Substitutions in an antibody Fv designed against a peptidase propeptide and YPEB domain-containing protein

The target was the peptidase propeptide and YPEB domain-containing protein from Alphaproteobacteria.

Target sequence (residues cited without a prefix): MKHLILAAPFVLLVATPALADDRPPTPDERVRIEAALRGEGYTSWGSIELDDNRVWEVDDAIDDEGKEWDLELDTQSLAISKKDD

Starting Fv (heavy chain H: and light chain L:, each numbered sequentially): VH: QVQLQQSGPRLVRPSQTLSLTCAISGDSVSSTTAAWSWIRQSPSRGLEWLGRTYYYSTWYNDYAVSVKSRITVNPDTSRNQFTLQLNSVTPEDTALYYCARLDYFSPGGRVGFVYWGQGTLVTVSS VL: QSALTQPASVSGSPGQSITISCTGTSSDVGFLNLVSWYQQHPDKAPKVLLYEVKRRLSGVSSRFSGSKSGNTASLTISGLQAEDQADYHCSSLASNNVWVFGGGTKLTVL

Folding the sequences together gives this model.
Amino acid sequence: MKHLILAAPFVLLVATPALADDRPPTPDERVRIEAALRGEGYTSWGSIELDDNRVWEVDDAIDDEGKEWDLELDTQSLAISKKDD
Amino acid sequence: QVQLQQSGPRLVRPSQTLSLTCAISGDSVSSTTAAWSWIRQSPSRGLEWLGRTYYYSTWYNDYAVSVKSRITVNPDTSRNQFTLQLNSVTPEDTALYYCARLDYFSPGGRVGFVYWGQGTLVTVSS
Amino acid sequence: QSALTQPASVSGSPGQSITISCTGTSSDVGFLNLVSWYQQHPDKAPKVLLYEVKRRLSGVSSRFSGSKSGNTASLTISGLQAEDQADYHCSSLASNNVWVFGGGTKLTVL
């Protein structure tokens, strides 16, 4: 739970509209995502974030050949939907 | 070493609320690497996961579909414990109730119910 | 009416190997490699043996091994010993974020 209080009365406070936020996975989500990554042969990875409720973004995933990838995983199936070096 | 100590009544009448407490030592209920679950066991249903609470930036709860309308699992950070409340019980809720710690992060992705309370046999009867 | 199907009982003699099956669906056992196995002696809480299908918890004997094919996971106990006589439970995290358990298997060591 997060409360933002803006306390600058003489500055136009541009409250950006609440957008669908990027967020880290919950513990259960992380367990599932990491199991999927290991199942695809990845040995390590950096950050994991849910991008705008659309996909899981996984940075710096290292495959079994040592090559680094940025991945997108489908939120339902956890299948890799995009893979960039 | 993590230990879980259960307490609560062993007899509950139908339609009442079953309330159990699980006190934690050796860890914090607000640990970001654990989830705190209730699991029950009966001869007819075997082991049955009921639900959990866990902390990750804020508090989350997840409940089994079969009990979701009747269950609440709450943390108590001041006493370092968590509780089960199961409303509107019937004799089919008679079971041995366990609290358990789900370990879900370590290097290597270890996931399992490693730490269990001693169990509380709850009878729902008139 | 457990979500996962296990045989009700199995038996073996000391020194033999036995295998306990755990069959689910593509939405649980077949979804990811998040299957765990627990040993439960009478009047005791379950004790985790394996997680992620085949990974042993520290301190668990290498006589316990696991595998999975499709929607069926298996626990194999080799070199069966008297103290292995217990109930064995499988569990899986289902795609709807709920943990499900098998009905349990009573292992008798003859």
């Amino acid at each position: 739970m997060k409360h933002l209080i803006l306390a600058a009365p003489f500055v136009l406070l541009v409250a950006t509209p609440a957008l669908a936020d990027d967020r880290p996975p919950t513990p259960d989500e992380r367990v599932r995502i990491e199991a999927a990554l290991r199942g695809e042969g990845y040995t390590s990875w950096g950050s994991i974030e849910l991008d705008d409720n659309r996909v899981w973004e996984v940075d710096d995933a290292i495959d079994d050949e040592g090559k680094e990838w940025d991945l997108e995983l489908d939120t339902q199936s956890l299948a890799i939907s995009k893979k960039d070096d | 070493q993590v230990q879980l100590q259960q307490s609560g009544p062993r007899l509950v009448r139908p339609s009442q609320t079953l309330s159990l407490t699980c006190a934690i030592s050796g860890d914090s209920v607000s640990s970001t690497t654990a989830a705190w679950s209730w699991i029950r066991q009966s001869p007819s249903r075997g082991l049955e996961w009921l639900g959990r609470t866990y902390y990750y930036s804020t508090w989350y709860n997840d409940y089994a579909v079969s009990v979701k309308s009747r269950i609440t699992v709450n943390p108590d950070t001041s006493r370092n414990q968590f509780t089960l409340q199961l409303n509107s019980v019937t004799p089919e809720d008679t079971a041995l109730y366990y609290c358990a710690r789900l370990d879900y992060f370590s290097p290597g992705g270890r996931v399992g119910f490693v730490y269990w309370g001693q169990g509380t046999l709850v009878t729902v009867s008139s | 009416q457990s979500a996962l199907t296990q045989p009700a009982s199995v038996s073996g003699s000391p020194g033999q190997s036995i295998t306990i099956s755990c069959t689910g669906t593509s939405s649980d056992v077949g979804f990811l490699n998040l299957v765990s196995w627990y040993q439960q002696h009478p009047d005791k809480a379950p004790k985790v043996l394996l997680y992620e299908v085949k990974r042993r918890l520290s301190g668990v004997s290498s006589r316990f091994s696991g595998s999975k094919s499709g929607n069926t996971a298996s626990l194999t106990i080799s070199g069966l010993q008297a103290e292995d006589q217990a109930d064995y439970h499988c569990s899986s995290l289902a795609s709807n974020n709920v943990w499900v358990f098998g009905g349990g298997t009573k292992l008798t060591v003859l």

All structures and effects described here were computed predictions, not measurements.

The first variant introduced L:E52M and L:L93E into the starting template, and predicted affinity decreased. L:E52 in CDR-L2 had formed a salt bridge with R38, and L:L93 in CDR-L3 had rested against R32. Methionine cannot preserve that charge pair, which may have contributed, but the variant could not be placed reliably on the target.

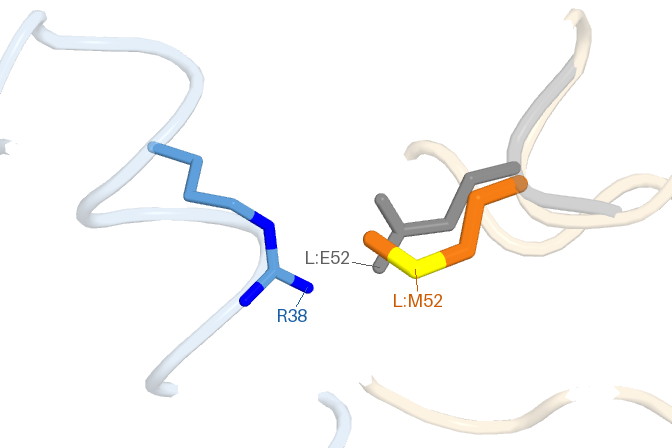
L:E52M beside R38 on the template's pose, with the old side chain gray, the new one orange and target residues blue. Here and below, any dashes link polar atoms that lie close in one sampled model; only those that persist from model to model count as bonds in the text.

A variant with L:L32E and L:L34W in CDR-L1 was predicted to bind more weakly. Both leucines had lain along a target helix, L:L32 against R32 and A36, and L:L34 against V31, R32 and A35. No dependable pose emerged, although a carboxylate and a bulky indole plausibly fitted this partly nonpolar surface less well.

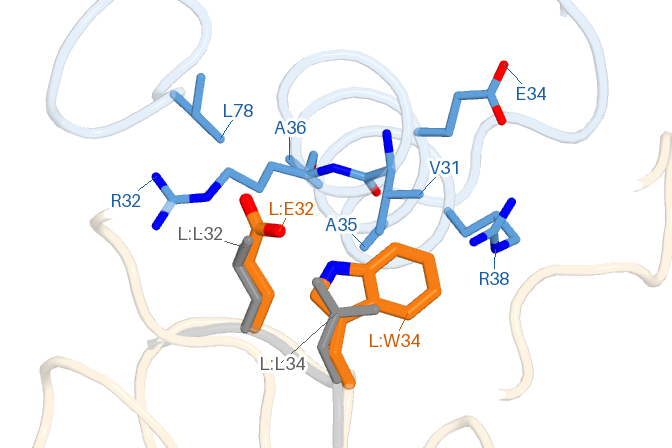
L:L32E and L:L34W on the template's pose, near V31, R32, A35 and A36.

The combination of H:Y60S and L:N96S was predicted to be neutral, and the template was retained. Serine gave up the contact of H:Y60 in CDR-H2 with T26, while position L:96 only grazed R32 with either side chain. The tyrosine contact therefore appeared dispensable.

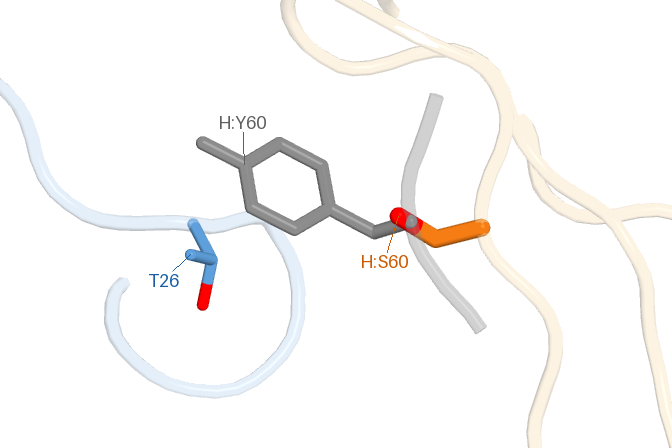
H:Y60S beside T26.

With H:F105A and L:R55N, predicted affinity increased greatly. H:F105 in CDR-H3 had only brushed V31 and E34, and L:R55 in CDR-L2 had held a positive charge close to R38. Neither new residue kept a consistent target contact, but L:F31 now packed against S77. Relief of charge repulsion and removal of a little-used aromatic ring were both plausible causes and could not be separated. This variant became the template.

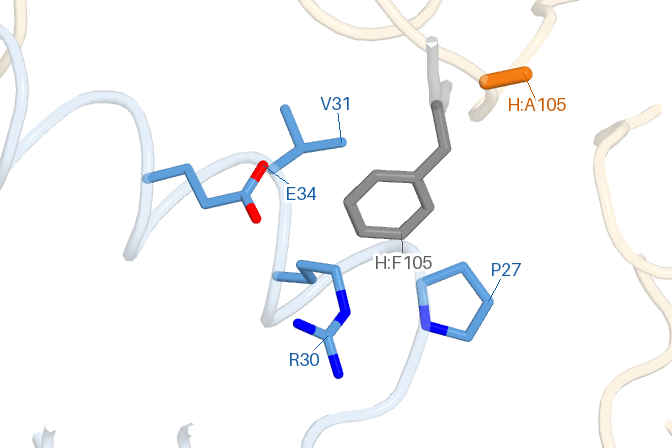
H:F105A with P27, R30, V31 and E34.

The variant carrying H:R110Q and L:N97D came out far behind in the prediction. H:R110 in CDR-H3 had packed against R38 despite their like charges, whereas the glutamine lay against V31. L:N97 in CDR-L3 had hydrogen-bonded to D28, and the aspartate gained a salt bridge with R32 but brought its negative charge near D28. The pose shifted, and H:Y104 lost its packing against D28. Repulsion from D28 may have outweighed the new salt bridge, although the heavy-chain substitution could also have been responsible.

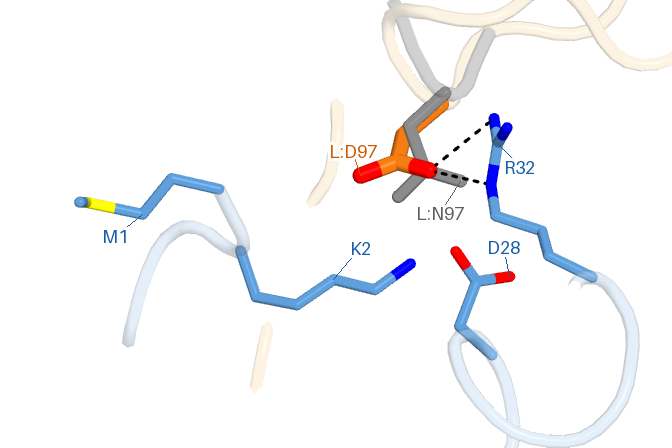
L:N97D near D28 and R32, with the template laid onto the variant's pose.

Together, L:L32M and L:S95G were predicted to be strongly deleterious. In the template, L:L32 had contacted R32, A35 and A36, and the backbone of L:S95 had hydrogen-bonded to R32. The variant had no reliable pose. A more flexible side chain at L:32 and a more flexible backbone at L:95 may have loosened the fit around R32.

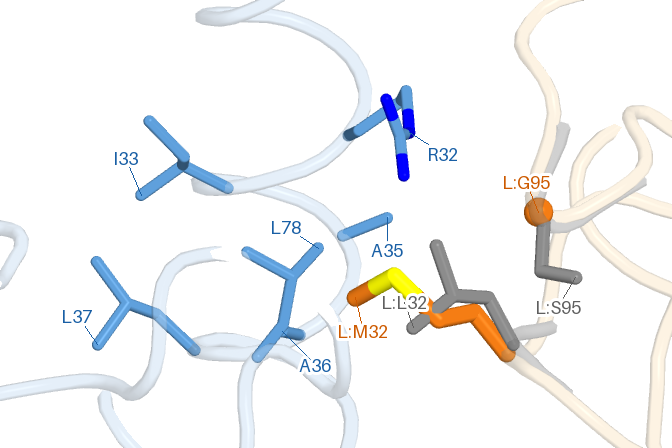
L:L32M and L:S95G on the template's pose, near R32, A35 and A36.

With H:R110T and L:N33Y, predicted binding was much reduced. The substitutions removed the long arginine side chain that had lain against R38 and put a large ring in CDR-L1, where L:N33 had scarcely reached G39. Placement on the target was too uncertain to show which change mattered.

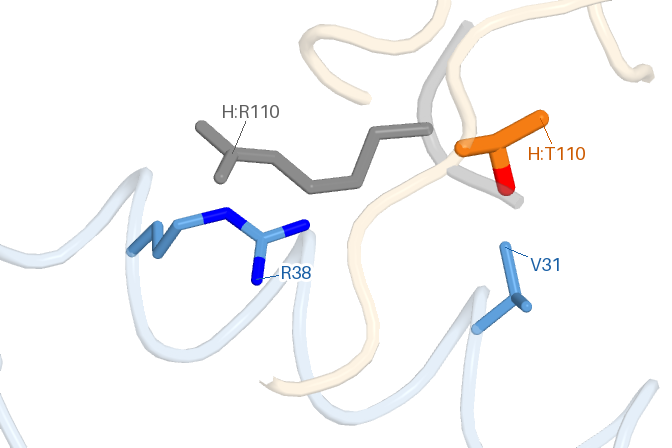
H:R110T on the template's pose, with V31 and R38.

A variant combining H:R52K and H:Y60S in CDR-H2 was predicted to bind more tightly. Lysine kept the salt bridge with D28 without the arginine's additional packing, and serine again gave up the T26 contact. Elsewhere, L:N97 gained packing against D28, and the L:S95 backbone lost its hydrogen bond to R32. Because H:Y60S had earlier been part of a neutral pair, the lysine was the likelier contributor, perhaps because its smaller charged group left more room around D28. Both substitutions were carried into the template.

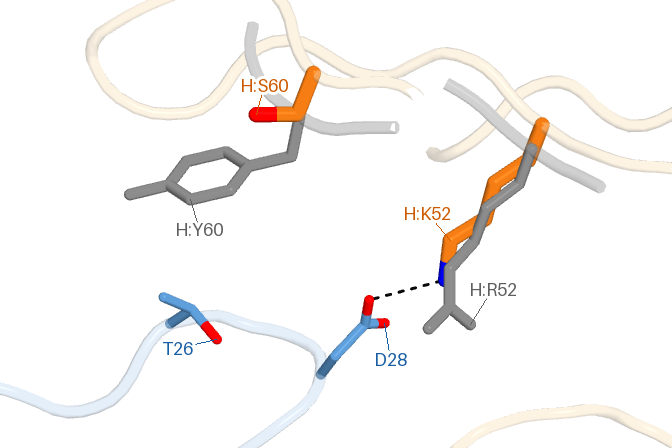
H:R52K and H:Y60S with T26 and D28.

When H:G109L and L:N97K were introduced, predicted affinity decreased. In CDR-H3, the leucine packed against P27 and V31, where glycine had only skimmed V31. L:N97 had by now packed against and hydrogen-bonded to both D28 and R32, and lysine kept only the R32 packing. The added nonpolar contact apparently did not compensate for the lost hydrogen bonds.

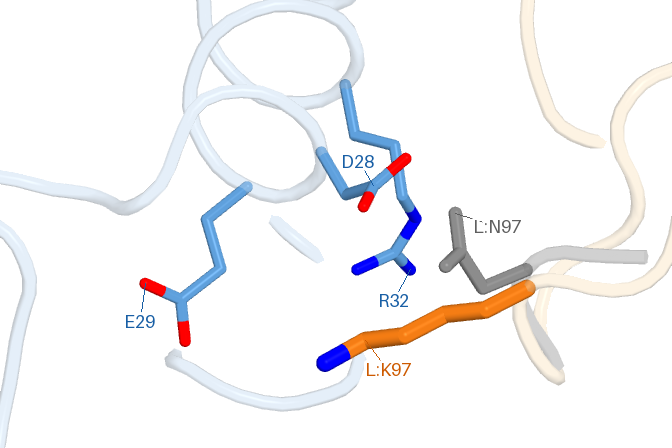
L:N97K with D28, E29 and R32.

The reversion H:K52R, paired with L:L57I, came out far behind the template in the prediction. Arginine still formed the D28 salt bridge, and position L:57 had no consistent target contact before or after. L:N97 lost its packing against D28, and the acidic framework residue H:D62 no longer lay near D28. The result supported a preference for lysine at H:52, although these modest contact changes did not explain its size and an indirect effect of L:L57I remained possible.

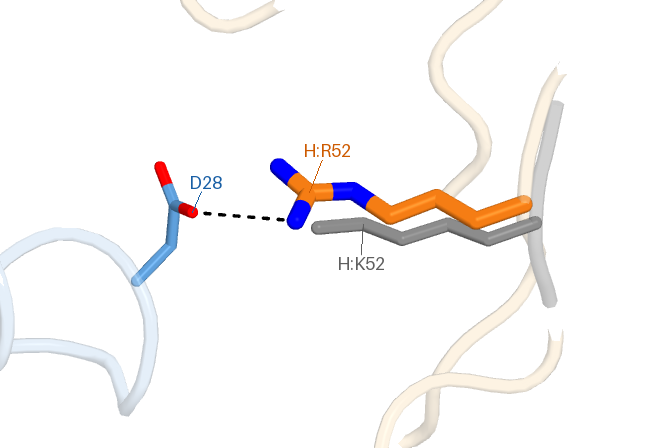
H:K52R beside D28.

With H:K52N and L:F31Y, the Fv was predicted to bind much more weakly. Asparagine removed the charge that had paired with D28, and tyrosine added a hydroxyl to the CDR-L1 ring that had rested against S77. Loss of the salt bridge was a reasonable explanation, but there was no trustworthy pose in which to examine either change.

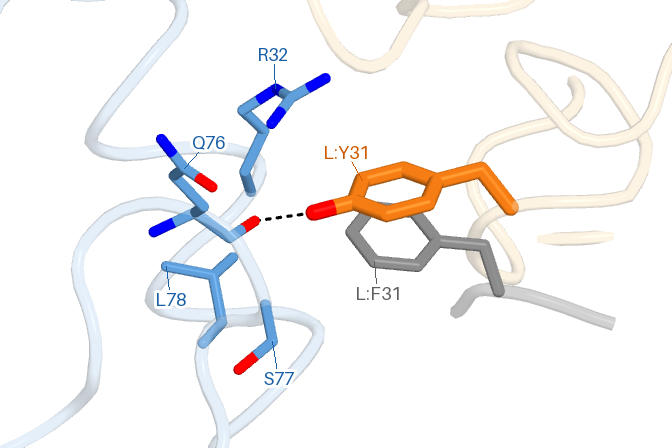
L:F31Y with R32, Q76, S77 and L78.

A variant with H:G109P and L:N97R came out behind in the prediction. Proline made fuller contact with V31 than glycine had. Arginine at L:97 still packed against R32, but it lost both of the asparagine's hydrogen bonds and set a positive charge beside that of R32, which probably outweighed any gain at V31.

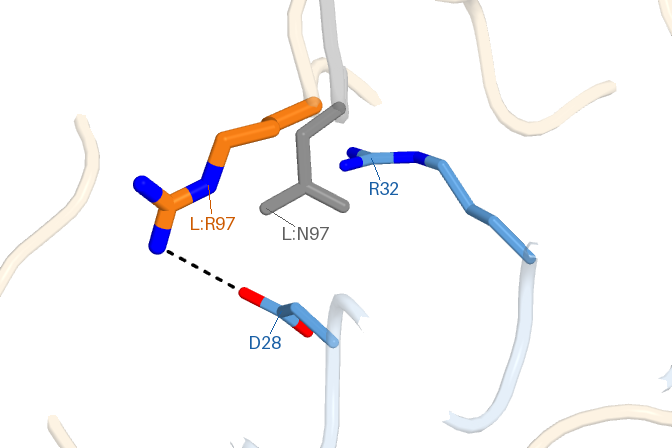
L:N97R with D28 and R32.

Restoring two starting residues through H:K52R and L:N55R greatly reduced predicted binding. The D28 salt bridge persisted, while L:R55 again placed a positive charge near R38, where asparagine had made no lasting contact. This was consistent with repulsion at L:55, but H:K52R had already appeared in a strongly disfavored variant and might have accounted for much of the loss.

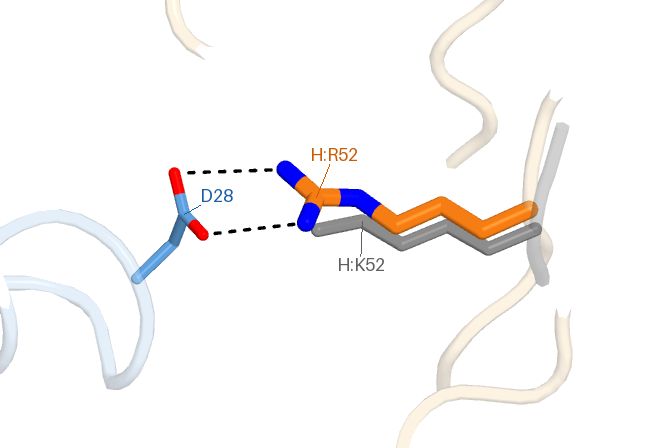
H:K52R and target residue D28.

The pair H:R110T and L:L34A was predicted to be highly deleterious. H:R110 had lain against R38, and L:L34 had covered V31, R32 and A35. Both replacements were shorter and probably left the helix less well covered, although the variant's position on the target could not be established.

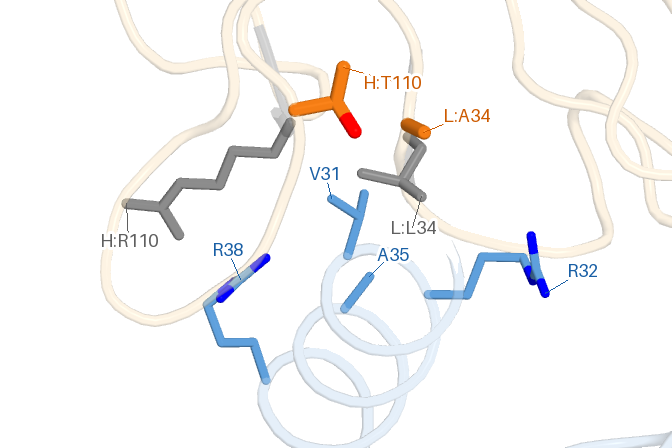
L:L34A and H:R110T on the template's pose, near V31, R32, A35 and R38.

For H:Y56F with L:N97K, predicted affinity decreased sharply. H:Y56 in CDR-H2 had hydrogen-bonded to the P25 backbone and rested against T26 and P27. Phenylalanine packed against all three residues but lacked the hydroxyl for that bond. The lysine lost the hydrogen bonds to D28 and R32 and only grazed E29 and R32, and the pose moved. Lost polar contacts at either position may have contributed.

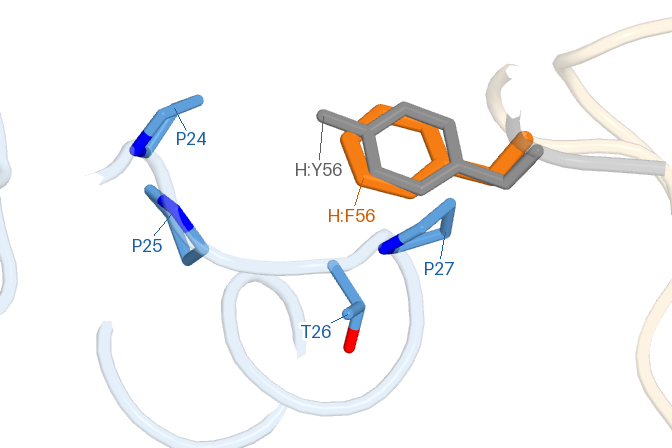
H:Y56F with P24, P25, T26 and P27.

The variant carrying L:E52Q and L:N97Q was predicted to bind far more weakly. Neutral glutamine at L:52 gave up the salt bridge and hardly reached R38. At L:97, glutamine kept only the packing against R32, suggesting that one extra methylene put the amide out of position for hydrogen bonding to D28 and R32. The two effects could not be separated.

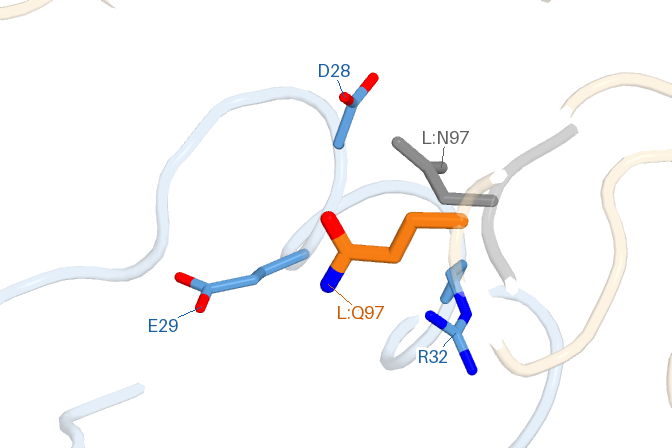
L:N97Q with D28, E29 and R32.

The best design carried H:R52K, H:Y60S, H:F105A and L:R55N. It came out far ahead of the starting Fv in the prediction, and its interface was modelled with confidence.

Final Fv: VH: QVQLQQSGPRLVRPSQTLSLTCAISGDSVSSTTAAWSWIRQSPSRGLEWLGKTYYYSTWSNDYAVSVKSRITVNPDTSRNQFTLQLNSVTPEDTALYYCARLDYASPGGRVGFVYWGQGTLVTVSS VL: QSALTQPASVSGSPGQSITISCTGTSSDVGFLNLVSWYQQHPDKAPKVLLYEVKNRLSGVSSRFSGSKSGNTASLTISGLQAEDQADYHCSSLASNNVWVFGGGTKLTVL

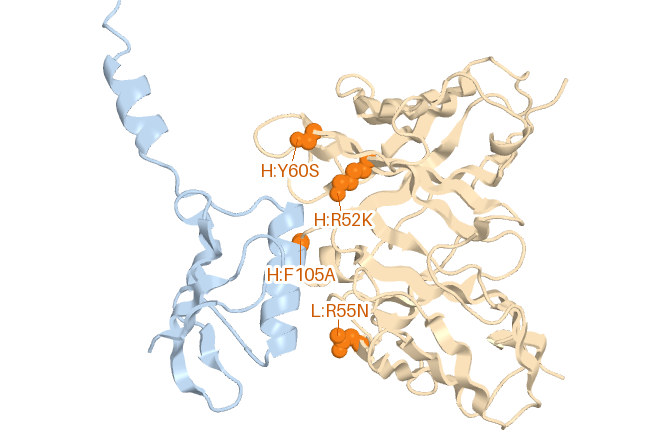
The final complex, with the target pale blue, the binder pale orange and side chains that differ from the start as orange spheres.

Overall, the predictions favored a binder that covered the target helix from P27 to R38, although paired substitutions left individual contributions uncertain. Around D28, they favored lysine over arginine or asparagine at H:52, and a short neutral amide at L:97 that hydrogen-bonded to both D28 and R32. Along V31, R32, A35 and A36, they favored leucines at L:32 and L:34, with L:L93 also against R32. At R38, they favored a carboxylate at L:52 and the long side chain of H:R110, despite its charge. Aromatic residues completed the interface, with H:Y56 bonded to the P25 backbone, L:F31 against S77 and the unvaried H:Y104 against P27 and D28. Small residues sufficed at H:60 and H:105. The predictions argued against a positive charge at L:55, charged or longer residues at L:97, loss of either salt bridge, and replacement of the CDR-L1 leucines.